Mutational analysis of a minibinder designed against a plasmid maintenance system killer protein

The target was the plasmid maintenance system killer protein from Micrococcaceae, possibly a single domain of it.

Target sequence: MKVYSTNKKLAKAAASAAEAKKLYGADVGKALGLRIKQLHSARMISDLTGSTGKWAPKKHNLKGMYAAHVTPNYRLLVEFNDDETVANLIDIVDYH

Starting minibinder: MKIKAKEKLFKVLAEYMLENGAENVLIYADDDGRVNFFVDGVLIELPKSTKINVETLKEILSKAGLDYDDKIEEYFAKYEEQ

Structure prediction before any mutation:
């Protein structure tokens, strides 16, 4: 899939492994890089949910919104377009 | 409202770049307020306080190695910042 982000912190981290480590720490930063590689390799959402990262849809009516694990405590939120060709990196959020 | 307008503009710009051949588009502001475009591994740093207008967009697309057509002005006119 094609990938974009306009989130200030997340987009900077997505652009550089060094920035990802600075902004999110080594574990989250490394996992972020792996999730982005998965997104570029995926042809559709089912390629992601059938792979590592525990990709799951967000409940409560966010169309095309999915969460992936980046550590036990953090999730990457991604929004997909209707034809599953573009992924928007929304945020990394603390899971509770 | 400025934050929401800028987010909408940046989303439209990213989608336009993806439609015109980009595979990865990252738009962010540095701590000093400089807007950066990271497009398929090409970093495009704008000077501080650069207005994001159609002329600036054409320059960014050129630096990223992306084509654009004459419709770019019409497409972004309603989202242009002064």
């Amino acid at each position: 899939m094609k990938v974009y982000s306009t989130n200030k912190k997340l987009a900077k981290a997505a652009a550089s492994a060094a920035e990802a480590k600075k902004l999110y720490g080594a574990d989250v930063g490394k996992a972020l890089g792996l999730r982005i590689k998965q997104l570029h390799s995926a042809r559709m959402i089912s390629d992601l949910t059938g792979s590592t990262g525990k990709w799951a849809p967000k409940k409560h009516n966010l169309k095309g919104m999915y969460a992936a694990h980046v550590t036990p405590n953090y999730r990457l939120l991604v929004e997909f377009n209707d034809d599953e060709t573009v992924a928007n990196l929304i945020d990394i959020v603390d899971y509770h | 409202m400025k934050i929401k307008a800028k987010e909408k503009l940046f989303k439209v710009l990213a989608e336009y770049m993806l439609e015109n051949g980009a595979e990865n588009v990252l738009i962010y502001a540095d701590d000093d307020g400089r807007v950066n475009f990271f497009v398929d591994g090409v970093l495009i740093e704008l000077p501080k306080s650069t207005k994001i207008n159609v002329e600036t967009l054409k320059e960014i697309l050129s630096k990223a190695g992306l084509d654009y057509d004459d419709k770019i002005e019409e497409y972004f006119a309603k989202y242009e910042e002064q």

All structures and binding outcomes described here were predicted computationally rather than measured.

1. By the model's reckoning, the L66I variant was about as good a binder as the starting design, which remained the incumbent. Position 66 lay in a binder loop, where neither leucine nor isoleucine made lasting contact with the target.

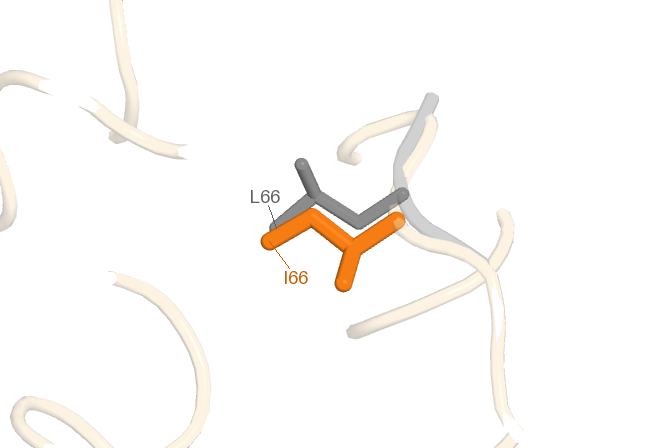
L66I, with no target residue near enough to draw; close-ups show old side chains in gray, new ones in orange and target residues in blue. These views use one predicted model apiece and draw its polar contacts as dashes; the text goes by what most predictions agree on, which may be fewer bonds.

2. Carrying L18G, the binder was predicted to engage the target far less readily, and the incumbent stood. Leu18, in the binder's first helix, had rested against target Lys2, Tyr4 and Val86 and hydrogen-bonded to Lys2 through its backbone. The variant could not be placed reliably, probably because glycine removed this nonpolar packing and loosened the helix.

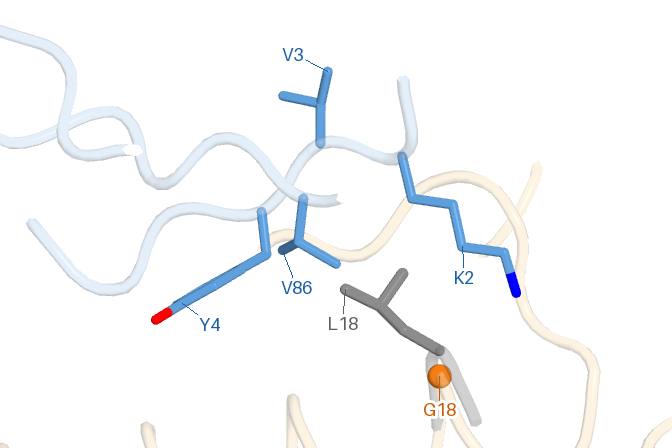
L18G overlaid on the incumbent's pose, with target Lys2, Val3, Tyr4 and Val86.

3. Upon L26D, the modelled complex formed much less readily, and the mutation was discarded. From the binder's first strand, Leu26 had reached target Ser5 and the helical residues Ala11, Ala14 and Ala15. No dependable binding mode remained, plausibly because these alanines offered a carboxylate nothing to replace the water it would lose on burial.

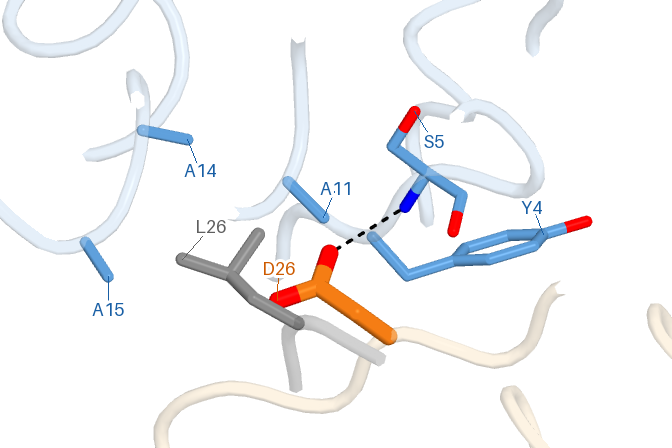
L26D with target Tyr4, Ser5, Ala11, Ala14 and Ala15.

4. Introducing D31W and F38P brought a steep decline in predicted binding, and neither was kept. Binder Asp31, in a loop, had only grazed target Lys8, while Phe38, in the second strand, had leaned on target Ala15. The variant's placement was uncertain. Proline lacks the amide hydrogen used in sheet pairing and may have distorted the strand, although its effect could not be separated from the tryptophan's.

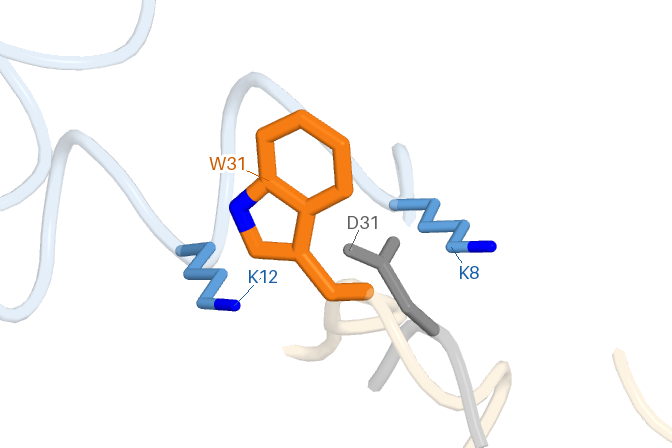
D31W overlaid on the incumbent's pose, with target Lys8 and Lys12.

5. What E23Q, N24R, L26R and Y28M produced was far weaker predicted binding, leaving the incumbent in place. Binder Glu23 had contacted target Lys2 and paired with the Val3 backbone, Asn24 had met His40, and Tyr28 had lain across Lys8, Ala11 and Lys12. The model found no convincing arrangement for the variant. Arg26 again directed a charge at the target's alanines, a likely liability, but the other mutations may have contributed.

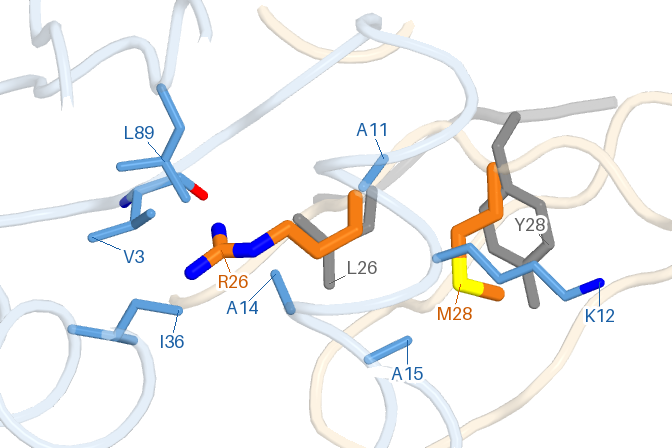
L26R and Y28M overlaid on the incumbent's pose, with target residues including Ala11, Lys12, Ala14 and Ala15.

6. The variant combining A14W, V25M, D30Y and F38W was, in the model's estimate, a far weaker binder than the incumbent and was rejected. Binder Ala14 had sat against target Tyr4, Val25 had paired with the backbone of Val3 and Ser5, Asp30 had formed a salt bridge with Lys12, and Phe38 had touched Ala15. Every replacement was larger, so crowding may explain the lack of a settled complex, as may the removal of the Asp30 charge.

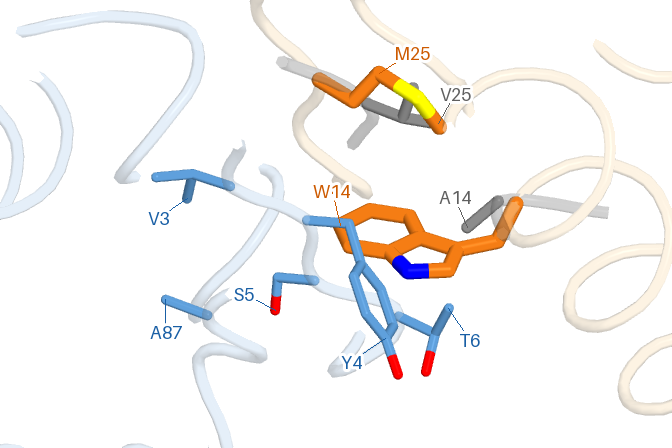
V25M and A14W overlaid on the incumbent's pose, with target Val3, Tyr4, Ser5, Thr6 and Ala87.

7. With V25M and A29D, the binder was expected to bind much less readily, and both were dropped. The two positions lay in its first strand, where Val25 had bonded to the target backbone and Ala29 had just brushed target Lys8. No trustworthy geometry emerged. Methionine and aspartate favor strands less than valine does, so the pairing edge may have been destabilized, but neither mutation was tested alone.

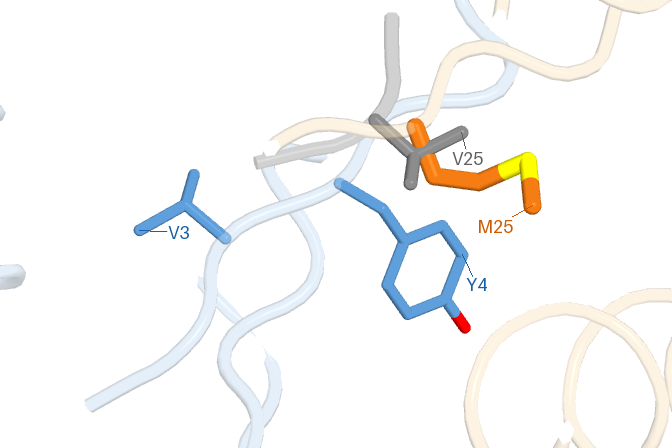
V25M with target Val3 and Tyr4.

8. Upon K2S and L26F, the predicted complex formed more readily, and this variant became the incumbent. Binder position 2, in a loop, had no persistent target contact before or after. Phe26 kept leucine's contacts with target Ser5, Ala11, Ala14 and Ala15 and extended to Val3 and Tyr4, while binder Asn24 gained a hydrogen bond to target His40. The broad ring probably filled the space between the target's strand and helix more completely, although a contribution from K2S was not excluded.

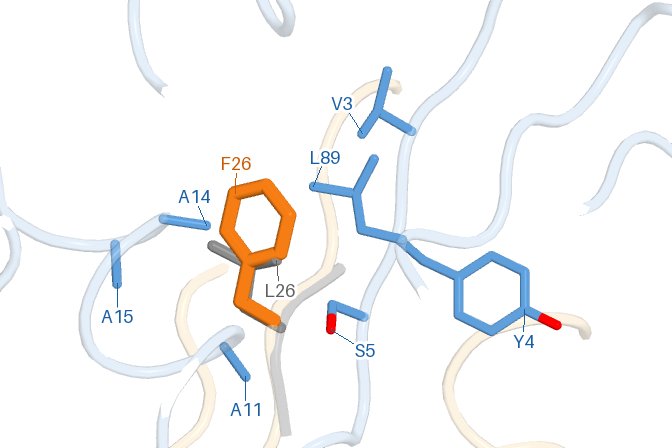
L26F with target Val3, Tyr4, Ser5, Ala11, Ala14, Ala15 and Leu89.

9. Introducing A14G, E15Q, E23S and F26A caused a sharp fall in modelled binding, so the incumbent was retained. Binder Ala14 and Glu15 had both lain against target Tyr4, Glu15 also hydrogen-bonding to it, and Glu23 had met Lys2 and Val3. The variant had no well-defined position on the target. Removing the Phe26 ring presumably left a cavity over the target's alanines, and Gly14 may also have weakened the binder's helix.

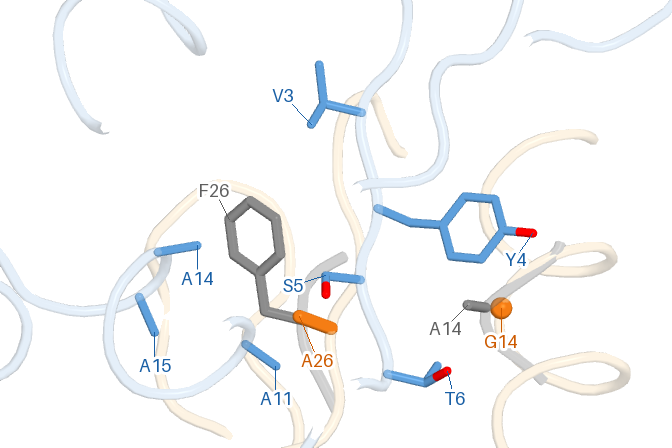
F26A and A14G overlaid on the incumbent's pose, with target residues including Tyr4, Ala11, Ala14 and Ala15.

10. Together, E15I, F26I, Y28D and D30W yielded much weaker computed binding, and none was adopted. They removed the binder side chains that had hydrogen-bonded to target Tyr4 and formed a salt bridge with Lys12, along with the rings at 26 and 28 that had covered the target helix. No reliable complex was obtained. Lost aromatic packing was a reasonable explanation, though no single mutation could be blamed.

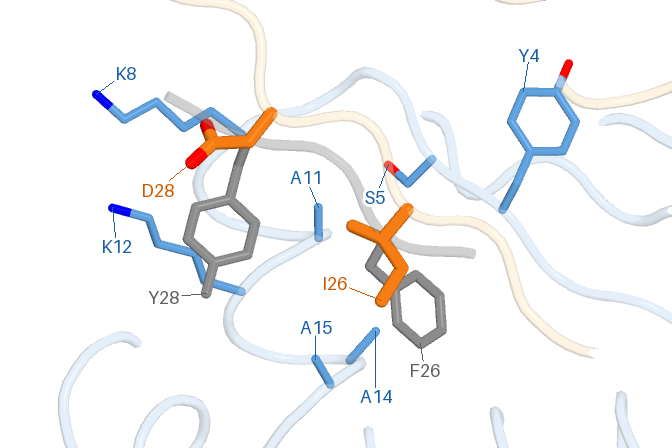
F26I and Y28D with target residues including Lys8, Ala11, Lys12, Ala14 and Ala15.

11. According to the model, the Y28W variant was a stronger binder than the incumbent and replaced it. Trp28, in the binder's first strand, preserved tyrosine's packing against target Lys8, Ala11 and Lys12 and also reached Ala15. The larger indole likely covered more of the alanines and the lysines' aliphatic stems. The gain came despite the loss of binder Glu15's hydrogen bond to target Tyr4 and Asp30's salt bridge with Lys12, suggesting that neither was essential.

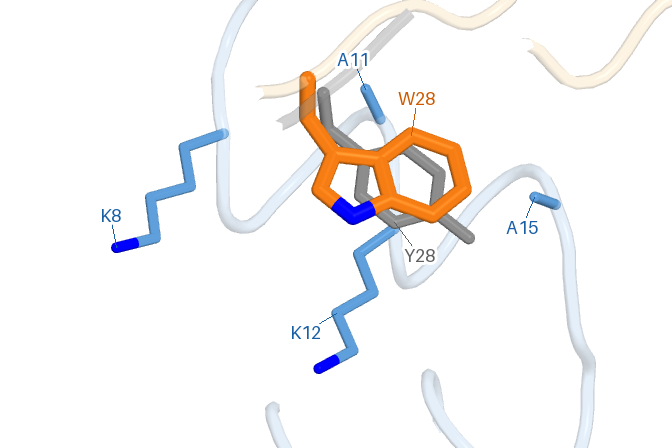
Y28W with target Lys8, Ala11, Lys12 and Ala15.

12. Bearing F26R and W28Y, the binder was predicted to bind far less readily, and the incumbent was unchanged. Binder Phe26 and Trp28 had both packed against target Ala11 and Ala15, but this variant could not be positioned with confidence. Because W28Y merely restored the tyrosine of variant 8, the comparison with that design implicated Arg26. Like aspartate, it probably carried a charge that the nonpolar site could not satisfy.

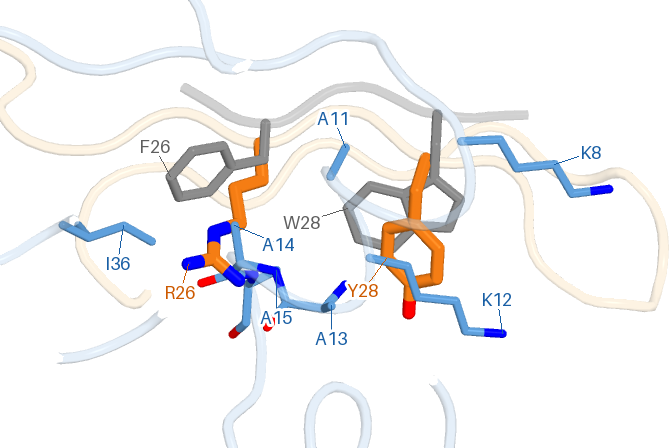
F26R and W28Y overlaid on the incumbent's pose, with target residues including Lys8, Ala11, Lys12 and Ala15.

13. Upon E15R, E23N, F38V and E45Q, the modelled complex formed about as readily as before, and the incumbent was kept. Binder Arg15 packed against target Tyr4, which Glu15 had by then only skimmed. Asn23 lost the packing on target Lys2 but kept the backbone bond to Val3, and binder Ala22 gained a backbone hydrogen bond to Lys2. Val38 still reached target Ala15, suggesting that a ring was unnecessary there, while position 45, in the third strand, stayed out of contact.

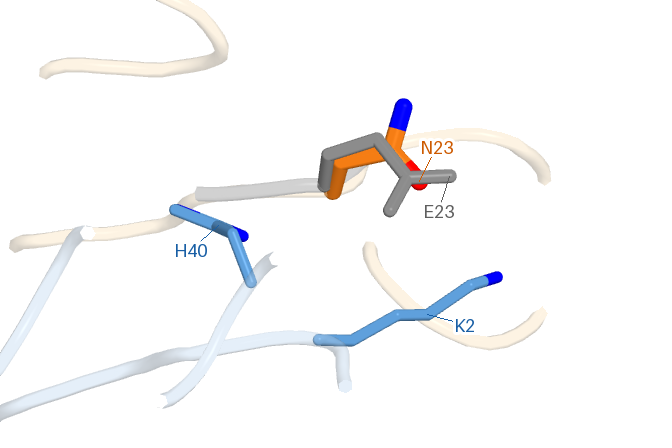
E23N with target Lys2 and His40.

14. Introducing E7Q, E15R, I27V and E81L improved predicted binding, and all were carried into a new incumbent. In the binder's first helix, Glu7 had made no stable contact, whereas Gln7 packed against target Thr6 and hydrogen-bonded to both its side chain and its backbone. Arg15 again lay on target Tyr4, Val27 preserved the backbone pairing with Ser5, and loop position 81 remained uninvolved. Glutamine's amide, which can donate as well as accept hydrogen bonds, was a plausible source of the gain, but its effect was not isolated.

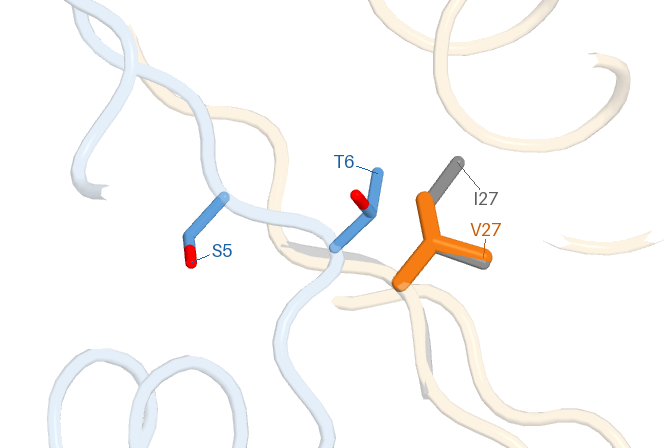
I27V with target Ser5 and Thr6.

15. What F26V and F38Y produced was far weaker binding in the model, and both were set aside. Binder Phe26 had spanned the target's strand and helix, and Phe38 had met target Ala15. The variant lacked a credible binding mode. Valine may have been too short to bridge the site, consistent with the alanine and isoleucine variants, although the added hydroxyl of Tyr38 could also have interfered.

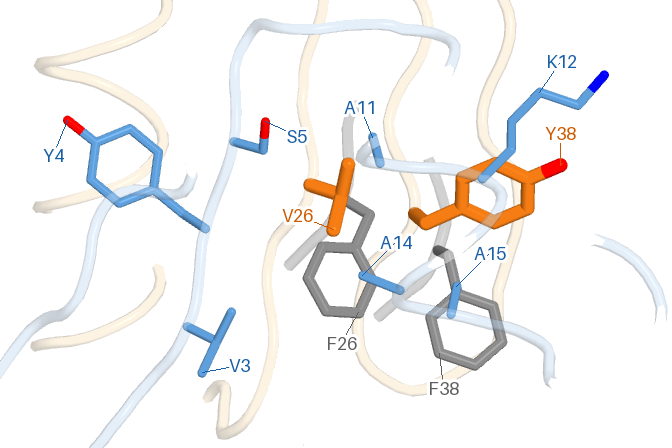
F26V and F38Y with target residues including Val3, Tyr4, Ala11, Ala14 and Ala15.

16. By the model's reckoning, the E23D variant roughly equalled the incumbent and did not displace it. Like asparagine, the shorter aspartate in this binder loop gave up packing on target Lys2 but retained the backbone bond to Val3, and binder Ala22 again bonded to Lys2. The main chain therefore seemed more important here than the side chain.

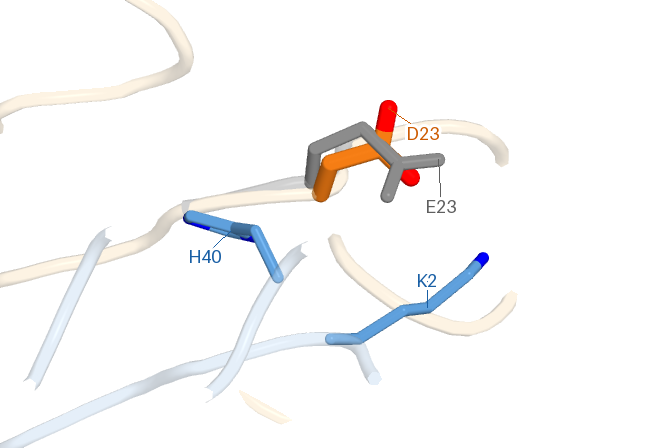
E23D with target Lys2 and His40.

17. With N24S, the binder was predicted to bind much as before, and the incumbent stayed. Asn24, in the binder's first strand, had packed against and hydrogen-bonded to target His40, whereas serine only skirted His40 and Val3. Binder Ala22 gained a backbone bond to target Lys2 and Phe38 reached target Ala14, while Phe26 lost contact with target Ala15. The His40 bond thus appeared dispensable, or was offset by these shifts.

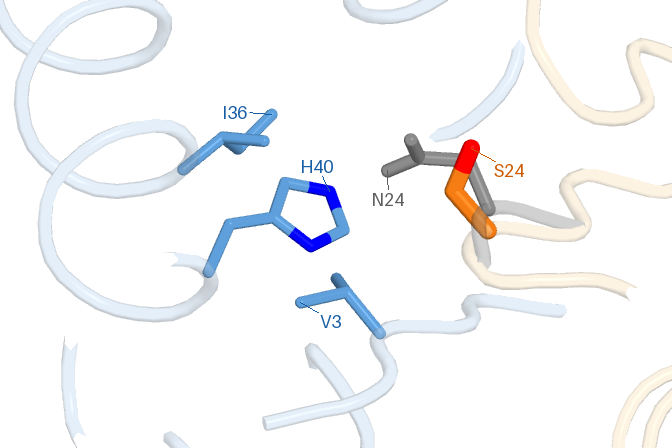
N24S with target Val3, Ile36 and His40.

The best design overall was variant 14, which carried K2S, E7Q, E15R, L26F, I27V, Y28W and E81L. It was predicted to bind far better than the starting design, with a confidently modelled interface that also included a salt bridge from binder Asp31 to target Lys8.

Final minibinder: MSIKAKQKLFKVLARYMLENGAENVFVWADDDGRVNFFVDGVLIELPKSTKINVETLKEILSKAGLDYDDKIEEYFAKYELQ

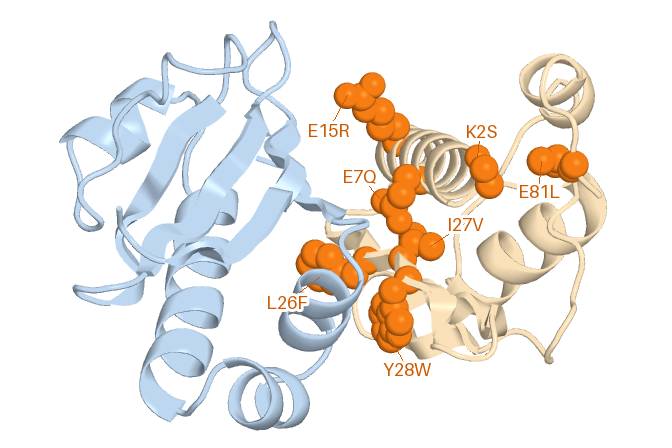
The final complex, with the target in pale blue, the binder in pale orange and the side chains that differ from the start as orange spheres.

Taken together, the predictions favored a binder that paired its backbone at positions 23, 25 and 27 with target Val3 and Ser5 and covered the neighboring helix with large nonpolar side chains. Phenylalanine was preferred at 26, over target Ala11, Ala14 and Ala15, and tryptophan at 28, against Lys8, Ala11, Lys12 and Ala15. On the binder's first helix, the favored arrangement placed Leu18 against target Lys2, Tyr4 and Val86, a small Ala14 and long Arg15 against Tyr4, and Gln7 and Phe10 at Thr6, with Lys11 forming a salt bridge to target Glu79. Binder positions 23 and 24 accepted shorter polar residues, and valine could serve at 38.

The predictions argued most clearly against a charge at binder position 26 and glycine at 18. On the less certain evidence of combined mutations, they also disfavored small or beta-branched residues at 26, methionine at 25, glycine or tryptophan at 14, and proline or enlarged rings at 38.